The target is an LppA family lipoprotein from Nocardia.

Target sequence: MDDPDHPVTKDEIAHAEAKMRELPSVEATERQLAAIIRQIADAAKTAAPALDWRTDANRGQSKLGCPSPYLETDGVSMTTDALVSSVPIADSEWAGVLNIARDIAARNGITSLTVRADVPGRHDVVLHSPDNGNEIKLGTYKAALITGSTGCRYREEDLRQQPGN

Starting binder: MSREFKEKLNELQKMIKEFQDVYELYFLYPSDELKERLREILEKIEELFGEGFAPSFGVGEDEDAEDFAKAINELRELEKKIN

Modelled complex:
Amino acid sequence: MDDPDHPVTKDEIAHAEAKMRELPSVEATERQLAAIIRQIADAAKTAAPALDWRTDANRGQSKLGCPSPYLETDGVSMTTDALVSSVPIADSEWAGVLNIARDIAARNGITSLTVRADVPGRHDVVLHSPDNGNEIKLGTYKAALITGSTGCRYREEDLRQQPGN
Amino acid sequence: MSREFKEKLNELQKMIKEFQDVYELYFLYPSDELKERLREILEKIEELFGEGFAPSFGVGEDEDAEDFAKAINELRELEKKIN
């Protein structure tokens, strides 16, 4: 209980379930993320006019289970379709695009940044919310990519039906 | 749901996530190495799903198994697009 490496307890499961009941459904969250990444993609063209975003579907209507502590819950996660540009974001354009993405994400509560790569020609970041893991990935090398992934959420139908116990 | 089934769900979830992460990397820097890695991950996913879930899938009312089957089919389609 006082060490994240310990087995998941019933109290931790109940806490995770309570947290998810306070949050929007996975479907609503995915729709919000899809809209946010579209807004970022469109606004990014002001800093990088050659970007040619297209949607690359990498999910259908799939909902996947979640890692612990949510594995023992009915919570699920979704990933948005990717927005892909065959034209990458140039080094001279990256800071502008990143600032646009951070500003838009922050207006939507997605305020933290993790840098995964930042070298000439290759930049890759994750913008994430501080609670239960909504993420926007933004990267560039030989192409550019934006995708969103929900944290662990209940399905809409599960939120409409409270647990009987 | 048995303990053994839950452990296989967790392993399958981790492997699907790994596929998705590598697929996103493939957008950024396409390579034959990443294509091979994607094929390898999908083969392992399909092996694990067949060993652990296909009989449970036939019992039919486990929404998680059906969601995983749909997700795996989507991964197959993604892999076809790049190979």

All structures and outcomes here are computed predictions, not measurements.

Step 1 makes the swaps D21E and E24Q in the binder's helix 1. Both original residues form salt bridges with target K137, and E24 also rests against target L145 and T147. Predicted affinity is about the same, so the starting design remains the baseline. E21 keeps its bridge while Q24 retains only the T147 contact, suggesting that the charge at 24 is dispensable here.

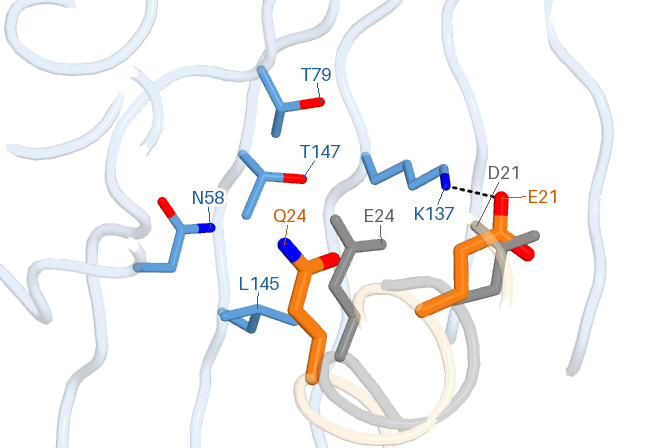
E24Q and D21E near target K137, L145 and T147, with old side chains gray, new ones orange and target residues blue. Throughout, dashed lines are the polar contacts of just the one model drawn; a bond that most other predictions lack is treated as absent in the text.

Step 2 tries N10D, Y23Q and D64N. In helix 1, N10 touches target L71 and Y23 touches target N58; in helix 3, D64 pairs with target R155. Predicted affinity falls, and the swaps are dropped. The variant cannot be placed reliably on the target, so contacts cannot tell us which swap matters.

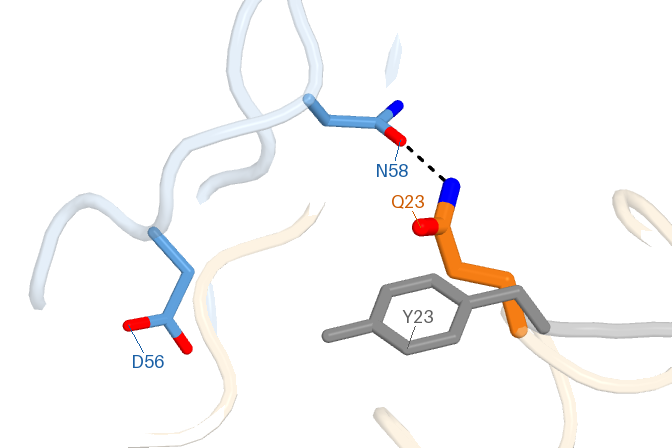
Y23Q beside target D56 and N58.

Step 3 puts K17R and Q20R into helix 1. K17 sits near the similarly charged target K137, while Q20 only grazes target L64 and T79. Predicted affinity rises, making this the baseline. Both arginines lie against target L64. R17 hydrogen-bonds to target S77 and the G65 backbone, and R20 to target S62, though binder Y29 loses its hydrogen bond to target R122. Arginine's reach and hydrogen-bond donors probably help, as may reduced repulsion from K137.

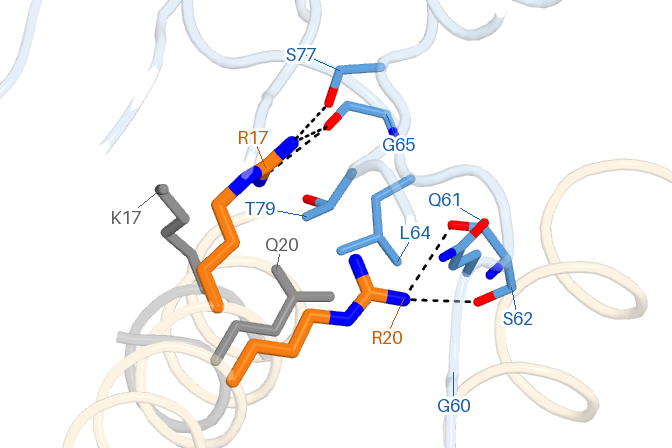
K17R and Q20R with target S62, L64, G65 and S77.

Step 4 is E63R alone, in helix 3, where the glutamate bridges to target R155 but also sits near the acidic E157. Predicted affinity increases, and R63 joins the baseline. It forms salt bridges with target E157 and D158 and lies against R155. Matching those acids apparently outweighs having another positive charge nearby.

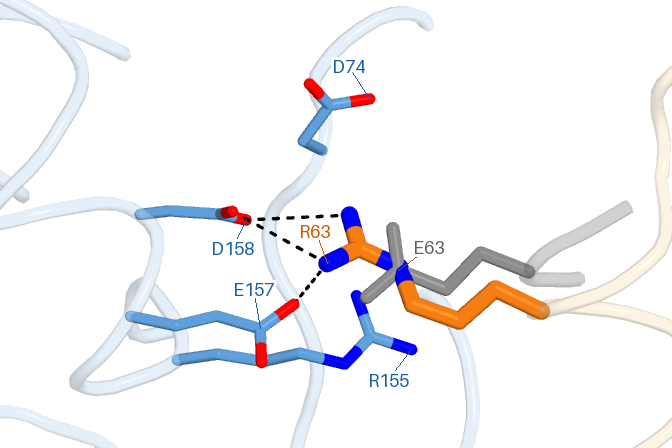
E63R among target D74, R155, E157 and D158.

Step 5 combines L28V and K70Q. L28, at the end of helix 1, nestles against target G139, T140, A144 and L145; K70, in helix 3, touches target S62. Predicted affinity decreases, so the baseline stands. V28 keeps the backbone hydrogen bond to target K142 and gains Y141 but loses A144 and L145, while Q70 still touches S62. Valine's shorter reach is a plausible cause, though it is not tested alone.

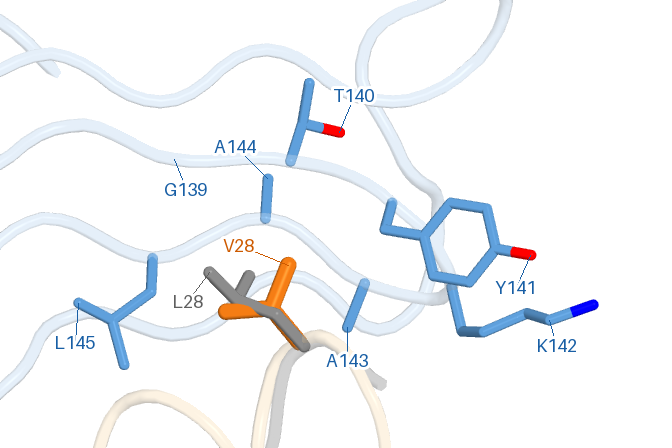
L28V against the target stretch from G139 to L145.

Step 6 brings E24N, F27N and E74L. E24 contacts target K137, L145 and T147; F27, also in helix 1, covers target V84, A143 and L145; and E74, in helix 3, touches target R59 and hydrogen-bonds to S62. Predicted affinity falls sharply, and nothing is kept. No dependable pose emerges, but a small polar residue at 27 may be a poor match for that hydrophobic patch.

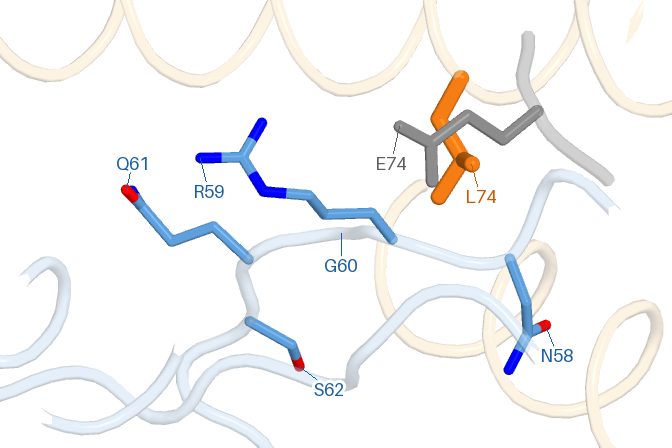
E74L beside the target loop from N58 to S62.

Step 7 tries E24W, R63Y and K70Y, replacing the residues that meet target K137, the E157/D158 pair and S62, respectively. There is a large decrease in predicted affinity, and the baseline holds. With no trustworthy placement, lost salt bridges and crowding by the rings are only guesses.

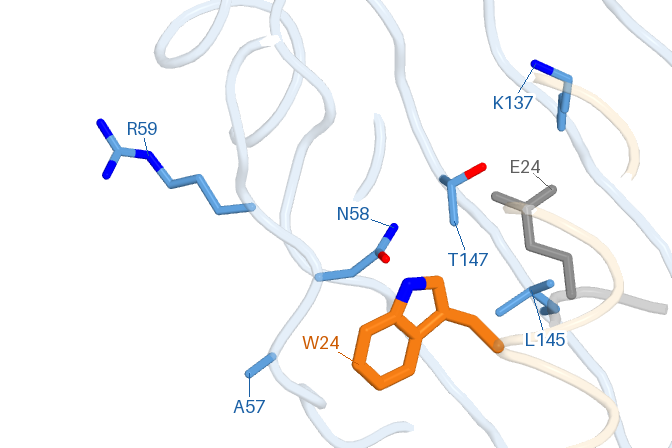
E24W with target N58, K137, L145 and T147.

Step 8 makes R20I, L28N and E74Y. R20 and E74 both hydrogen-bond to target S62, and L28 sits against the target's G139 to L145 stretch. Predicted affinity falls steeply, and the swaps are discarded. The binding geometry is uncertain, although losing leucine's nonpolar packing would fit step 5 too.

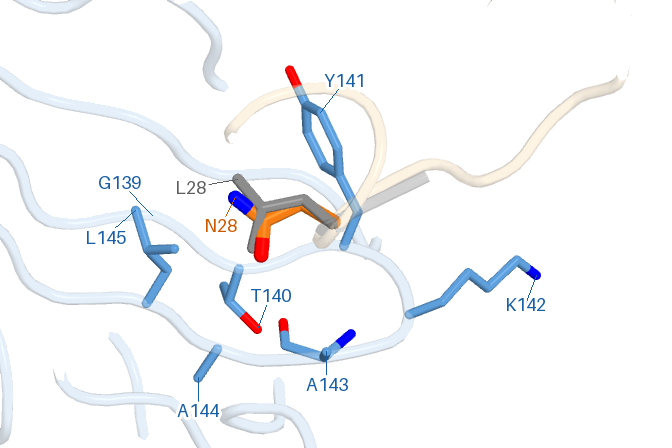
L28N laid onto the earlier design's pose, beside target G139 to L145.

Step 9 tests R20L, Y29E and R63F. R20 bonds to target S62, Y29 in the loop after helix 1 leans on target R122 and Y141, and R63 pairs with target E157 and D158. Predicted affinity decreases greatly, leaving the baseline in place. The binder shifts: L20 meets target R59, E29 meets target Y141 and K142, and F63 finds no lasting partner. Binder F68 also loses target L64, and binder K81 its bridge to target D56. Removing R63's charge probably contributes.

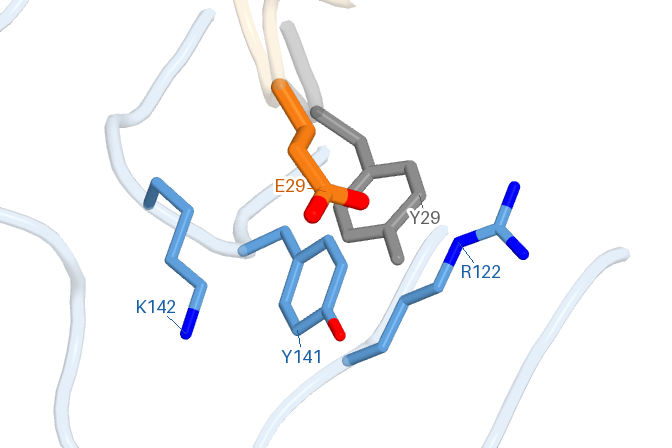
Y29E near target R122, Y141 and K142.

Step 10 combines Y29E, R63E and E74F. The old residues contact target R122 and Y141, E157 and D158, and R59 and S62, respectively. Predicted affinity falls, so none carries forward. E29 touches target Y141 and K142, F74 lies on target N58 and R59, and E63 faces the like charge of E157. Undoing step 4 likely explains at least part of the loss.

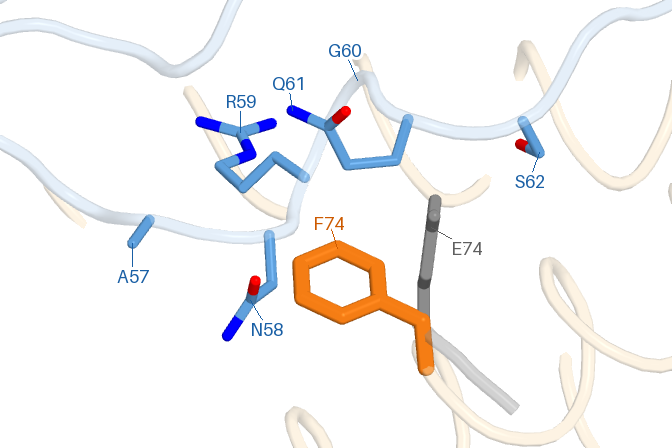
E74F beside target N58, R59 and S62.

Step 11 changes helix 1 with K6L, I16V and R17H. K6 bridges to target E72, I16 touches target L64, and R17 engages target L64, G65 and S77. Predicted affinity holds roughly level, and the baseline is unchanged. L6 rests on target L71 and E72, V16 still reaches L64, and H17 makes only glancing contact. The new packing may offset the lost bonds, or R17's bonds may matter less than they appear to.

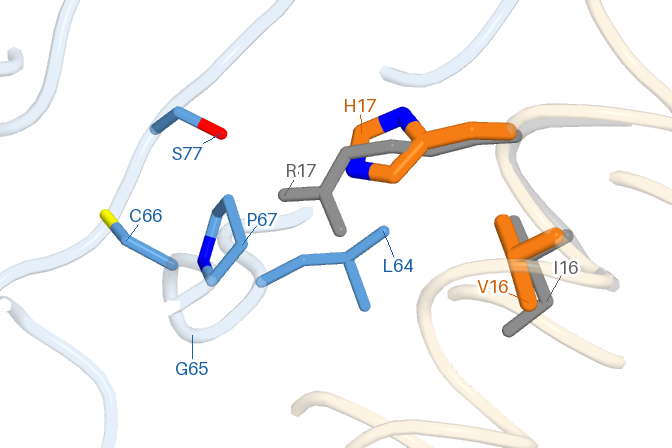
R17H and I16V near target L64, G65 and S77.

Step 12 tests D21E by itself, lengthening an acid that pairs with target K137. Predicted affinity hardly moves, so D21 stays. E21 bridges to target R116 as well as K137, but the extra pairing brings no evident benefit, perhaps because water competes for these charges.

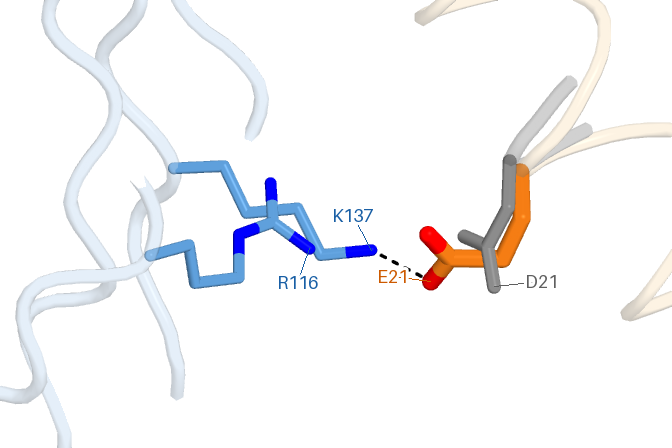
D21E with target R116 and K137.

Step 13 tries K6A, F68L and K70R. K6 pairs with target E72, while in helix 3 F68 touches target L64 and K70 touches target S62. Predicted affinity is essentially unchanged, as is the baseline. A6 and L68 only brush the target, and R70 keeps the S62 contact. Neither the K6 bridge nor the F68 ring seems essential.

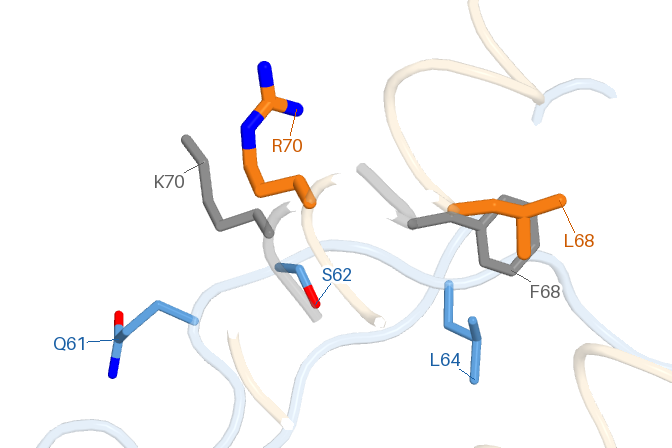
K70R and F68L near target Q61, S62 and L64.

Step 14 makes L25Q and F27L in helix 1. L25 has no consistent target partner, and F27 covers target V84, A143 and L145. Predicted affinity increases, and both swaps enter the baseline. Q25 hydrogen-bonds to target R122, and L27 fits against target D56, V84 and L145. Binder Y23 gains a hydrogen bond to D56, and binder L28 a backbone bond to A143, while binder Y29 leaves R122. This end of the helix may seat better, though the credit cannot be divided between the swaps.

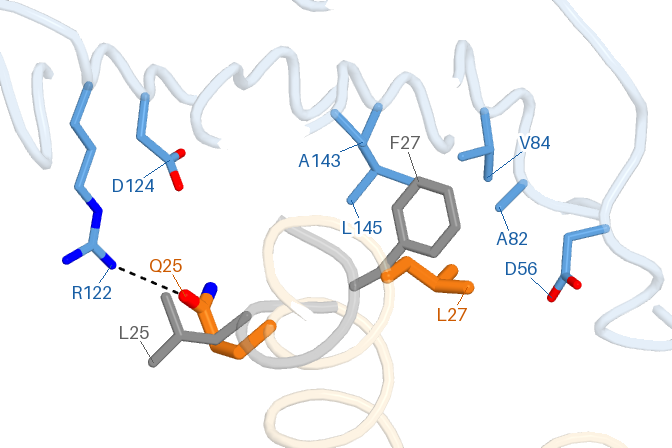
F27L and L25Q with target D56, V84, R122 and L145.

Step 15 pairs I16N with L27M. I16 touches target L64, and L27 contacts target D56, V84 and L145. Little changes in predicted affinity, and neither swap is kept. N16 still meets L64, while M27 lies against target A82 and L145, suggesting that another flexible nonpolar side chain can serve at 27.

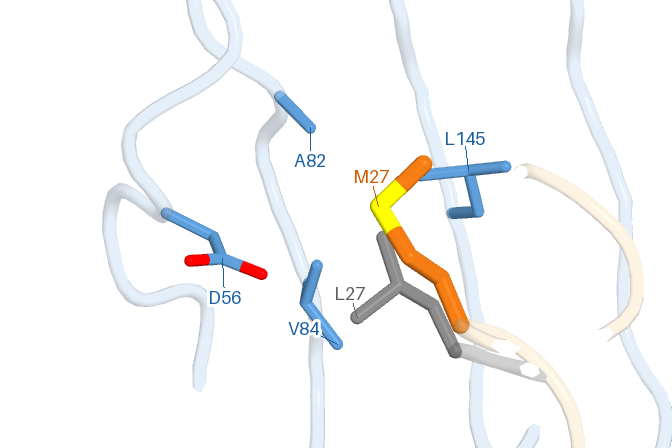
L27M among target D56, A82, V84 and L145.

Step 16 combines R3Q, G52T and E74V. R3 in helix 1 and G52 in helix 2 have no persistent target contacts, whereas E74 touches target R59 and hydrogen-bonds to S62. Predicted affinity rises, and this becomes the baseline. Q3 and T52 still lack steady partners, and V74 only skims target N58, R59 and S62. Binder Q13 moves its hydrogen bond from the backbone of target G65 to that of C66. These contacts do not explain the gain.

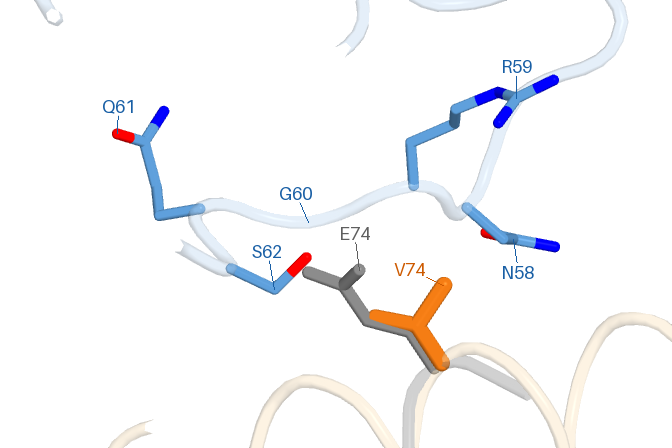
E74V beside target N58, R59 and S62.

That design is the best overall, with predicted affinity far above the starting binder's. It carries R3Q, K17R, Q20R, L25Q, F27L, G52T, E63R and E74V.

Final binder: MSQEFKEKLNELQKMIREFRDVYEQYLLYPSDELKERLREILEKIEELFGETFAPSFGVGEDRDAEDFAKAINVLRELEKKIN

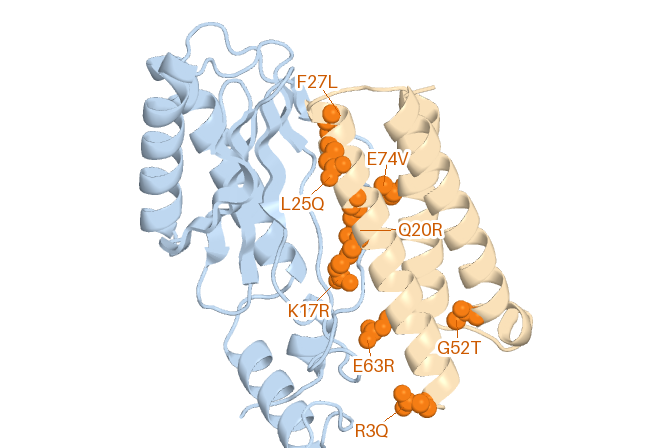
The whole final complex, with the target pale blue, the binder pale orange and side chains that differ from the start as orange spheres.

The predictions favor a binder whose helix 1 carries most of the interface. Leucines at 27 and 28 suit the surface around target V84, A144 and L145, with methionine tolerated at 27. Nearby, binder Y23 bonds to target D56, and either acid at 21 pairs with target K137. Binder Q13, I16 and R17 gather around target L64, with Q13 and R17 bonding to that loop's backbone, although 16 and 17 accept some substitution. Arginine at 20 and glutamine at 25 each arrive in a favorable pair of swaps, but neither keeps a steady contact in the final model.

On helix 3, the clearest preference is arginine at 63, facing target D74, E157 and D158, while binder D67 and K81 pair with target R155 and D56. Binder position 74 does not need an acid. The predictions argue against an acid at 63 and, from combined swaps only, against aromatics at 63, asparagine at 27, valine or asparagine at 28, asparagine or tryptophan at 24, and glutamate at 29.